The target is a protease from actinomycetes, and the sequence used here may be a single domain of it.

Target sequence: MTRTLVAGIGNIFLGDDGFGVETARRLAGGRLPEHVEVADIGVRGVHLAYQLLDGYDTLVLVDATARGEAPGTLYVIEYDGPGADPGAVPAIDGHRMTPDTVLALLDTLCAGTGGRPPRRTLIVGCEPASVEEGIGLSPPVSDAVPEAVRLIEELLRDGEPSTAPAGAAEAPPAR

The binder, a 72-residue miniprotein, starts from this sequence: MRYNFYLYDEDGNLYAETNAGLSERKKKEILEGLKRDGYKFYYEEETDEEIYIEAEDTLGKDYNLDVIITPQ

Predicted structure:
């Protein structure tokens, strides 16, 4: 069975940038498949790279993602590496981690240890209303957290054998 | 007076930090927010240069946090 890590990303001191952390906390408090681990990363990109060295098949990054839609809008983005969609993955933190930075560090660690990076990386994003200094999510982003939890649970279920009909509950397309 | 916050995990990794500094009101809001998030403050030391707090994660998350607050 695949090993999946769901990583909550963001600076909790910057308002809606705490979306990923809050969503991860909610997921950790619920029921998860045995192959799924959830981590509250914050802005610890180096820590995440070392955790990924343990060998995960799928990485789900949960973070605020500004794409110009209404605040609270949710996205599912398949990460295809640097330059695949240059506008699809914003910087996660101003002097902090990006998927590129974390995965580049992981590649270096893997070369030294014989480990391997995840085969699949997804970003579950939420359009922020505000990232000004302050702790706590704006109303539209706070309201989106339960929906993000459900979305992630559906993504994780699609990767498992099931008695239910295949493809019955697809994740919404990223928009 | 404005304050900078730095949160570190037990291994010394920076978990979060403020960018522009916070008012006294925002400082209080952050401390209450951490308690609301399940952190219990079990050690506090204040010097001329900083306030240092050890916060225990009572909800069983992966790690405790060290909170460092400095005047800007």

The site is made mostly of target loops, including Asn11 to Phe13, Ile41 to Arg44 and Glu133 to Gly136, along with the strand residue Asp40 and helical residues such as Arg25. All structures and binding effects described here are computed, and none is measured. Each mutant is made from, and compared with, the best design so far, called the template. Substitutions are always in the binder.

## Mutant 1

Arginine in place of Ala16 is predicted to destabilize the complex severely. Ala16, on the binder's second strand, rests against target Phe13. The mutant yields no reliable binding pose, perhaps because a long, charged side chain cannot fit where a methyl group does.

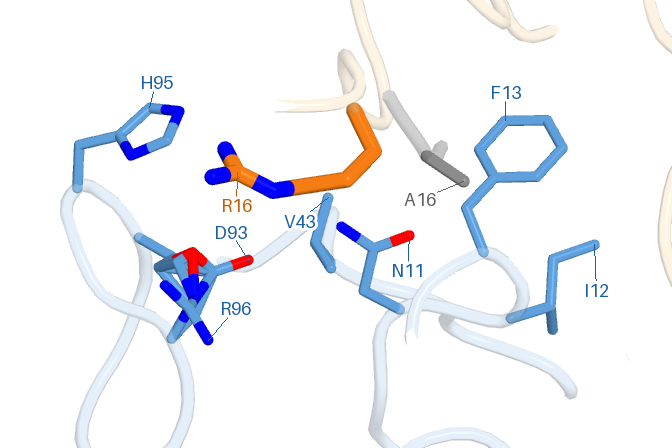
Arginine in place of Ala16, overlaid on the template's pose near target Phe13, Val43 and His95, with the old side chain gray, the new one orange and target residues blue. Dashes in these pictures mark polar contacts in a single prediction; the discussion ignores those that don't recur across predictions.

## Mutant 2

Glutamate in place of Gly21, with histidine in place of Lys26, is expected to hurt. The loop glycine has no consistent target contact, and the helical lysine only grazes target Glu133. Both substitutions could make the charge less suited to that acidic neighbor, but the mutant's placement is too uncertain to tell.

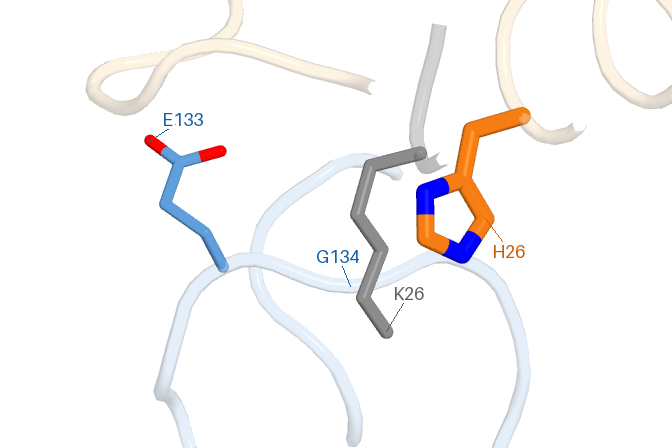
Histidine in place of Lys26, with target Glu133 and Gly134.

## Mutant 3

With tryptophan in place of Tyr15, the complex is predicted to be strongly destabilized. This second-strand tyrosine lies against target Ile12, Asp40, Ile41, Gly42 and Arg44, hydrogen-bonds to Asp40 and pairs its backbone with Val43. No dependable pose emerges for tryptophan, whose broad, rigid ring system lacks the hydroxyl and may fit poorly.

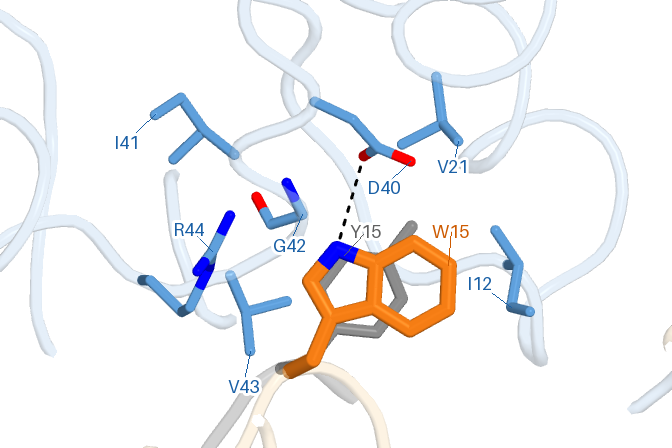
Tryptophan in place of Tyr15, with target Ile12 and Asp40 to Arg44.

## Mutant 4

Tryptophan in place of Leu14 is expected to hurt. Either side chain at this loop position only brushes target Val43 and Arg44, so the larger ring adds no packing. Elsewhere, binder Asn19 loses contact with the target's own Leu14, which may contribute.

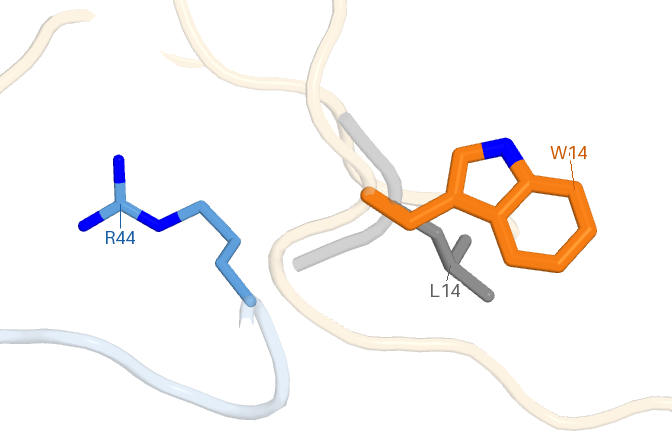
Tryptophan in place of binder Leu14, beside target Arg44.

## Mutant 5

Glutamate in place of Ala16 and glutamine in place of Lys26 are together predicted to destabilize the complex greatly. The model cannot settle on a pose. Crowding a carboxylate into alanine's spot against target Phe13 is a plausible cause, though removing the lysine near target Glu133 may also count.

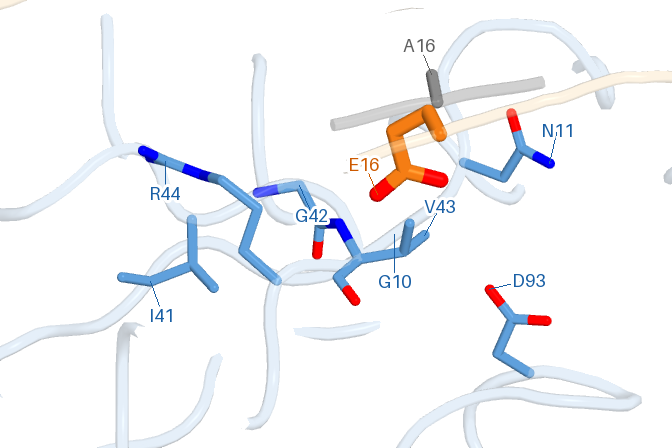
Glutamate in place of Ala16, overlaid on the template's pose near target Asn11, Val43 and Asp93.

## Mutant 6

Phenylalanine in place of Asp9, combined with lysine in place of Gly21, is expected to hurt badly. Asp9, in a loop, packs against target Arg44 and forms a salt bridge with it, which phenylalanine cannot do. Gly21 has no regular partner, but its flexibility may matter. The mutant has no trustworthy pose, and the two effects cannot be separated.

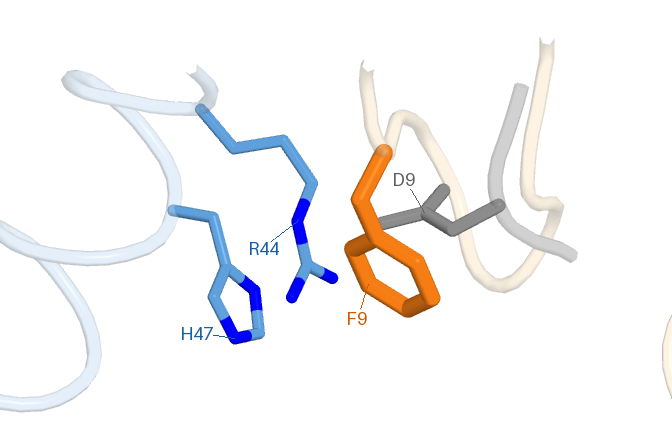
Phenylalanine in place of Asp9, overlaid on the template's pose beside target Arg44 and His47.

## Mutant 7

Proline in place of Glu29 and arginine in place of Tyr39 are predicted to destabilize the complex. The original residues make only glancing contact, with target Ile135 and Arg25 respectively, and the mutant's pose is unresolved. Proline may disrupt the binder's helix, while arginine in the following loop may repel Arg25.

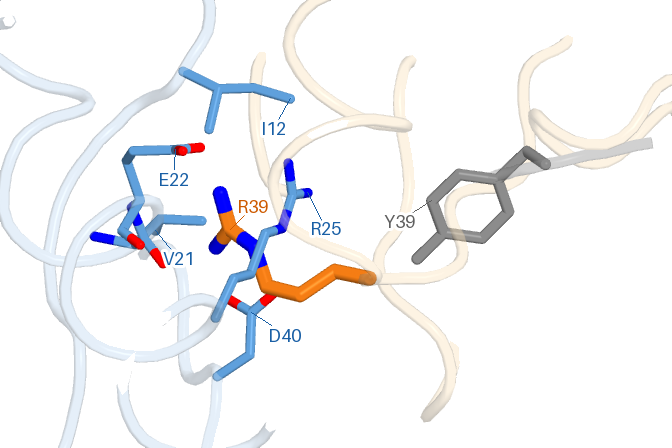
Arginine in place of Tyr39, overlaid on the template's pose near target Glu22, Arg25 and Asp40.

## Mutant 8

Serine in place of Thr18, with glutamate in place of Asp37, is predicted to stabilize the complex. Ser18 keeps threonine's packing on target Phe13 and adds a hydrogen bond to Glu133. In the binder's helix, Asp37 scarcely reaches target Arg25, whereas the longer Glu37 makes a backbone-mediated hydrogen bond with it and lies against Ile135, albeit near the like-charged Glu22.

Binder Lys26 gains a hydrogen bond to the target's Glu133 backbone, and binder Ile30 meets target Gly134. These gains apparently outweigh the contacts that binder Asn19 and Ala20 give up, although neither substitution can be credited alone. This mutant becomes the template.

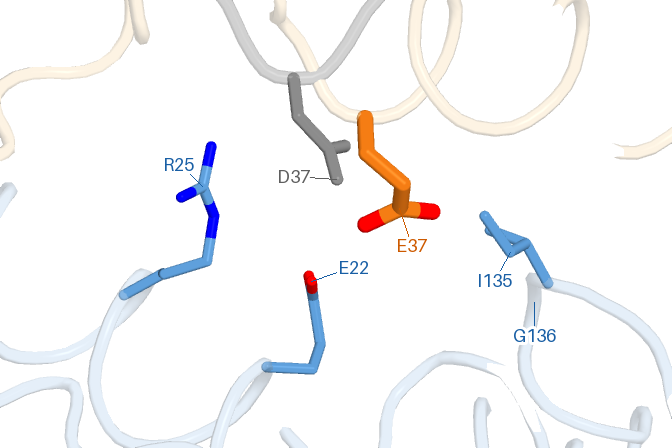
Glutamate in place of Asp37, with target Glu22, Arg25, Ile135 and Gly136.

## Mutant 9

Asparagine in place of Lys61 is expected to help. The lysine, on the fifth strand, forms a salt bridge with target Asp40 but also sits near the positive Arg25. Neutral asparagine touches both only lightly, suggesting that relief of repulsion is worth more than the bridge. Binder Arg36 also gains a hydrogen bond to the backbone of target Ile135. Asn61 joins the template.

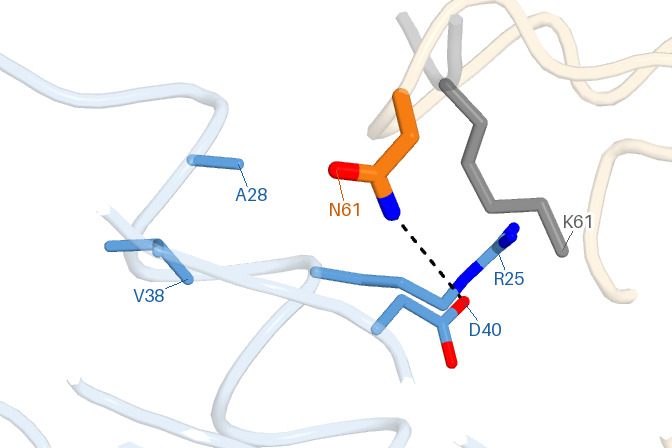
Asparagine in place of Lys61, with target Arg25, Ala28, Val38 and Asp40.

## Mutant 10

Glutamate in place of Asp57, together with alanine in place of Gly60, is predicted to destabilize the complex. Asp57, on the fourth strand, forms a salt bridge with target Arg25, and Gly60 skims Arg25 and Ala28. Neither replacement keeps a consistent contact, and binder Ser18 loses its bond to target Glu133. Preserving the charge is not enough here, possibly because the larger side chains shift the fit.

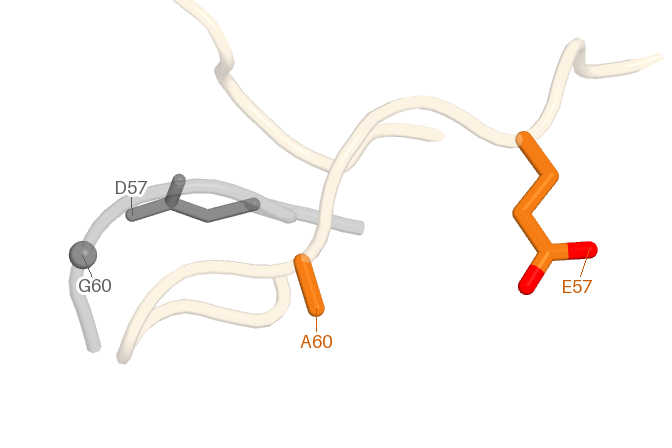
Glutamate in place of Asp57 and alanine in place of Gly60, with the old binder overlaid on the new pose and no target residue near enough to draw.

## Mutant 11

Arginine in place of Tyr15 and tryptophan in place of Arg36 leave predicted stability essentially unchanged. Arg15 loses much of tyrosine's packing but retains the backbone pairing with target Val43 and forms a salt bridge with Asp40. Trp36 drops the bond to target Ile135, and binder Asp9 loses its bridge to target Arg44. Gains and losses seem to cancel, and the template stands.

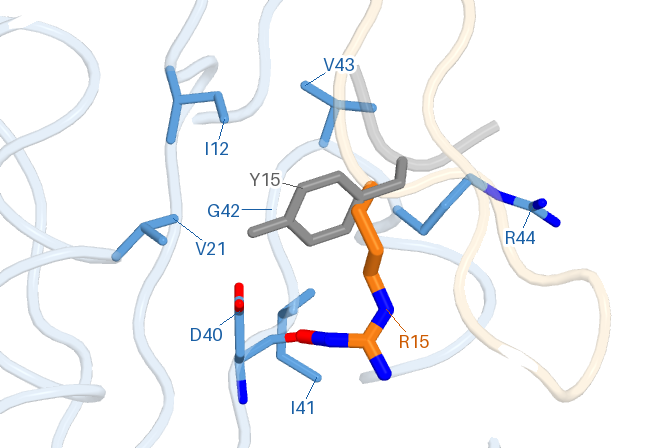
Arginine in place of Tyr15, with target Ile12 and Asp40 to Arg44.

## Mutant 12

Leucine in place of both Tyr42 and Asp62 is predicted to stabilize the complex. Neither strand position has a steady target contact before or after. Binder Tyr15 gains a hydrogen bond to target Arg25, while binder Ser18, Ile30 and Arg36 each lose an interaction. The contacts do not explain the result, which may reflect an effect on the binder's fold. Both leucines are carried forward.

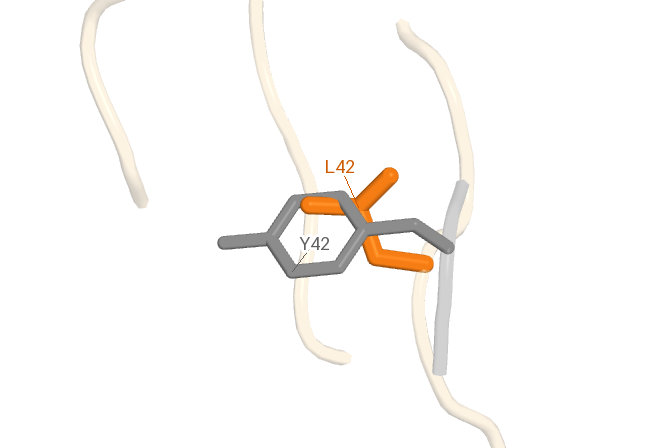
Leucine in place of Tyr42, with no target residue near enough to draw.

## Mutant 13

Alanine in place of Glu17, with isoleucine in place of Leu34, is expected to make little difference. Ala17 keeps the backbone hydrogen bond with target Asn11 but loses glutamate's contacts with His95. In the helix, Ile34 holds leucine's contact with target Ile135 and also reaches Phe13, which may compensate. The template is retained.

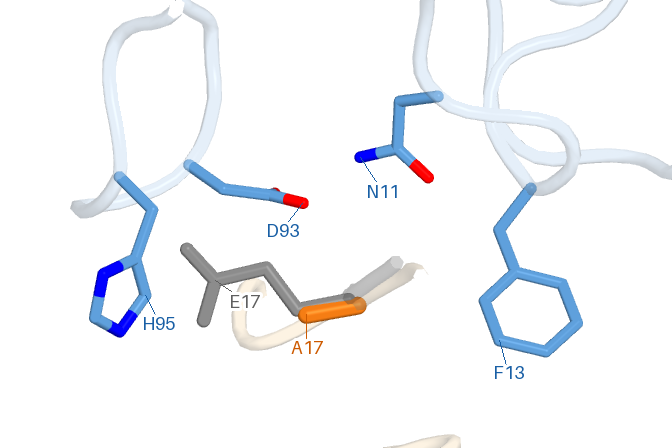
Alanine in place of Glu17, with target Asn11, Phe13, Asp93 and His95.

## Mutant 14

Isoleucine in place of Ala16 is predicted to destabilize the complex sharply. It touches target Asn11 and Ile12 as well as alanine's partner Phe13, but the wider contact probably reflects crowding. Taken with the arginine and glutamate mutants, this suggests a space too tight for larger side chains, whether charged or hydrophobic.

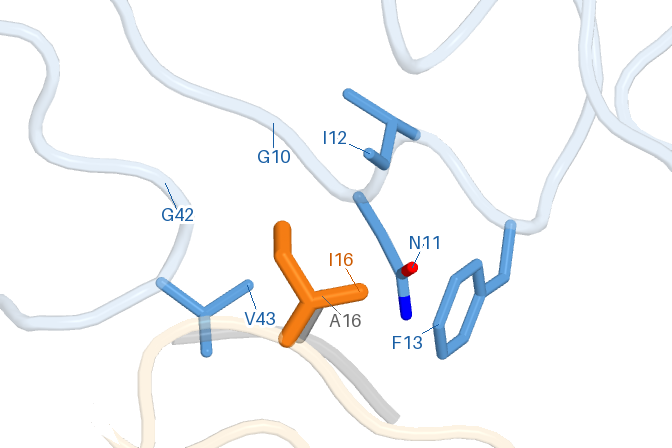
Isoleucine in place of Ala16, with target Gly10 to Phe13, Gly42 and Val43.

## Mutant 15

Leucine in place of Tyr15, alongside histidine in place of Asp57, is expected to hurt. Leu15 still pairs with the backbone of target Val43 and touches Arg44, but loses the hydrogen bonds to Arg25 and Asp40 and the packing along Asp40 to Gly42. His57 rests on Arg25 without aspartate's salt bridge. Either loss of polar contact could be responsible.

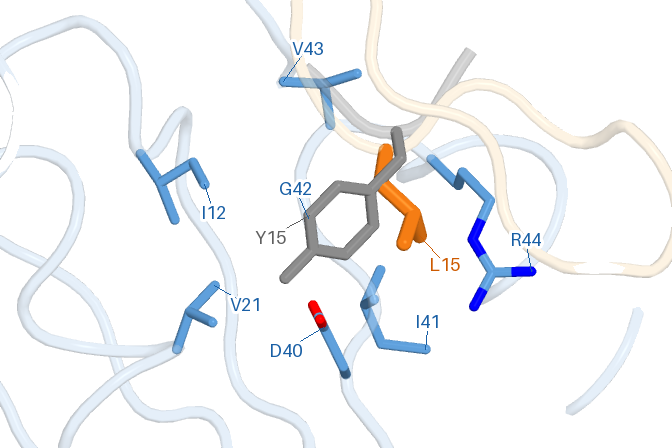
Leucine in place of Tyr15, with target Ile12 and Asp40 to Arg44.

## The resulting design

The best design overall is mutant 12, which differs from the start by Ser18, Glu37, Leu42, Asn61 and Leu62. It is predicted to form a far more stable complex, with a confidently modelled interface.

Final sequence: MRYNFYLYDEDGNLYAESNAGLSERKKKEILEGLKREGYKFLYEEETDEEIYIEAEDTLGNLYNLDVIITPQ

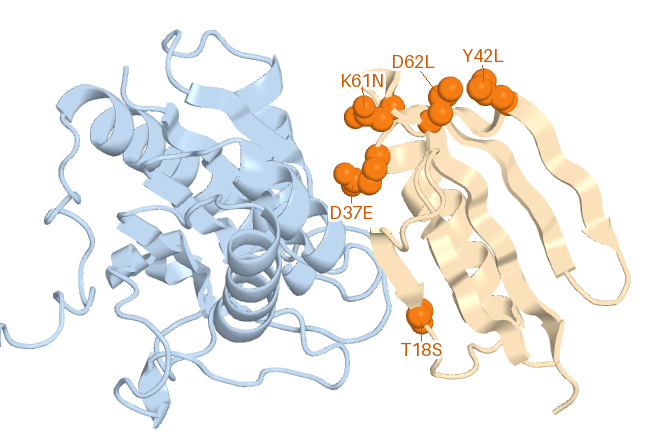
The whole final complex, with the target pale blue, the binder pale orange and side chains that differ from the start as orange spheres.

The predictions favor a binder whose second strand runs along the target's loops, making backbone hydrogen bonds from position 15 to Val43 and from position 17 to Asn11. Position 15 suits a side chain that reaches target Asp40 with a polar tip: tyrosine serves, and arginine is tolerated in one paired mutant, whereas the tryptophan and leucine mutants fare worse. Position 16 is best kept as small as alanine. Binder Phe5, Leu7, Ala16, Ser18 and Ile30 surround target Phe13, while binder Ile30, Leu34 and Glu37 cover target Ile135, so these patches appear to want close, largely nonpolar packing.

Around the target's arginines, the models favor Asp9 opposite Arg44, Asp57 and Tyr39 opposite Arg25, and neutral asparagine over lysine at position 61. Binder Lys26 supplies a hydrogen bond to the backbone of target Glu133. The changes to avoid, on these predictions, are extra bulk at position 16, tryptophan at 14 or 15 and, less certainly, positive charge beside target Arg25, proline in the helix or replacement of either bridging aspartate.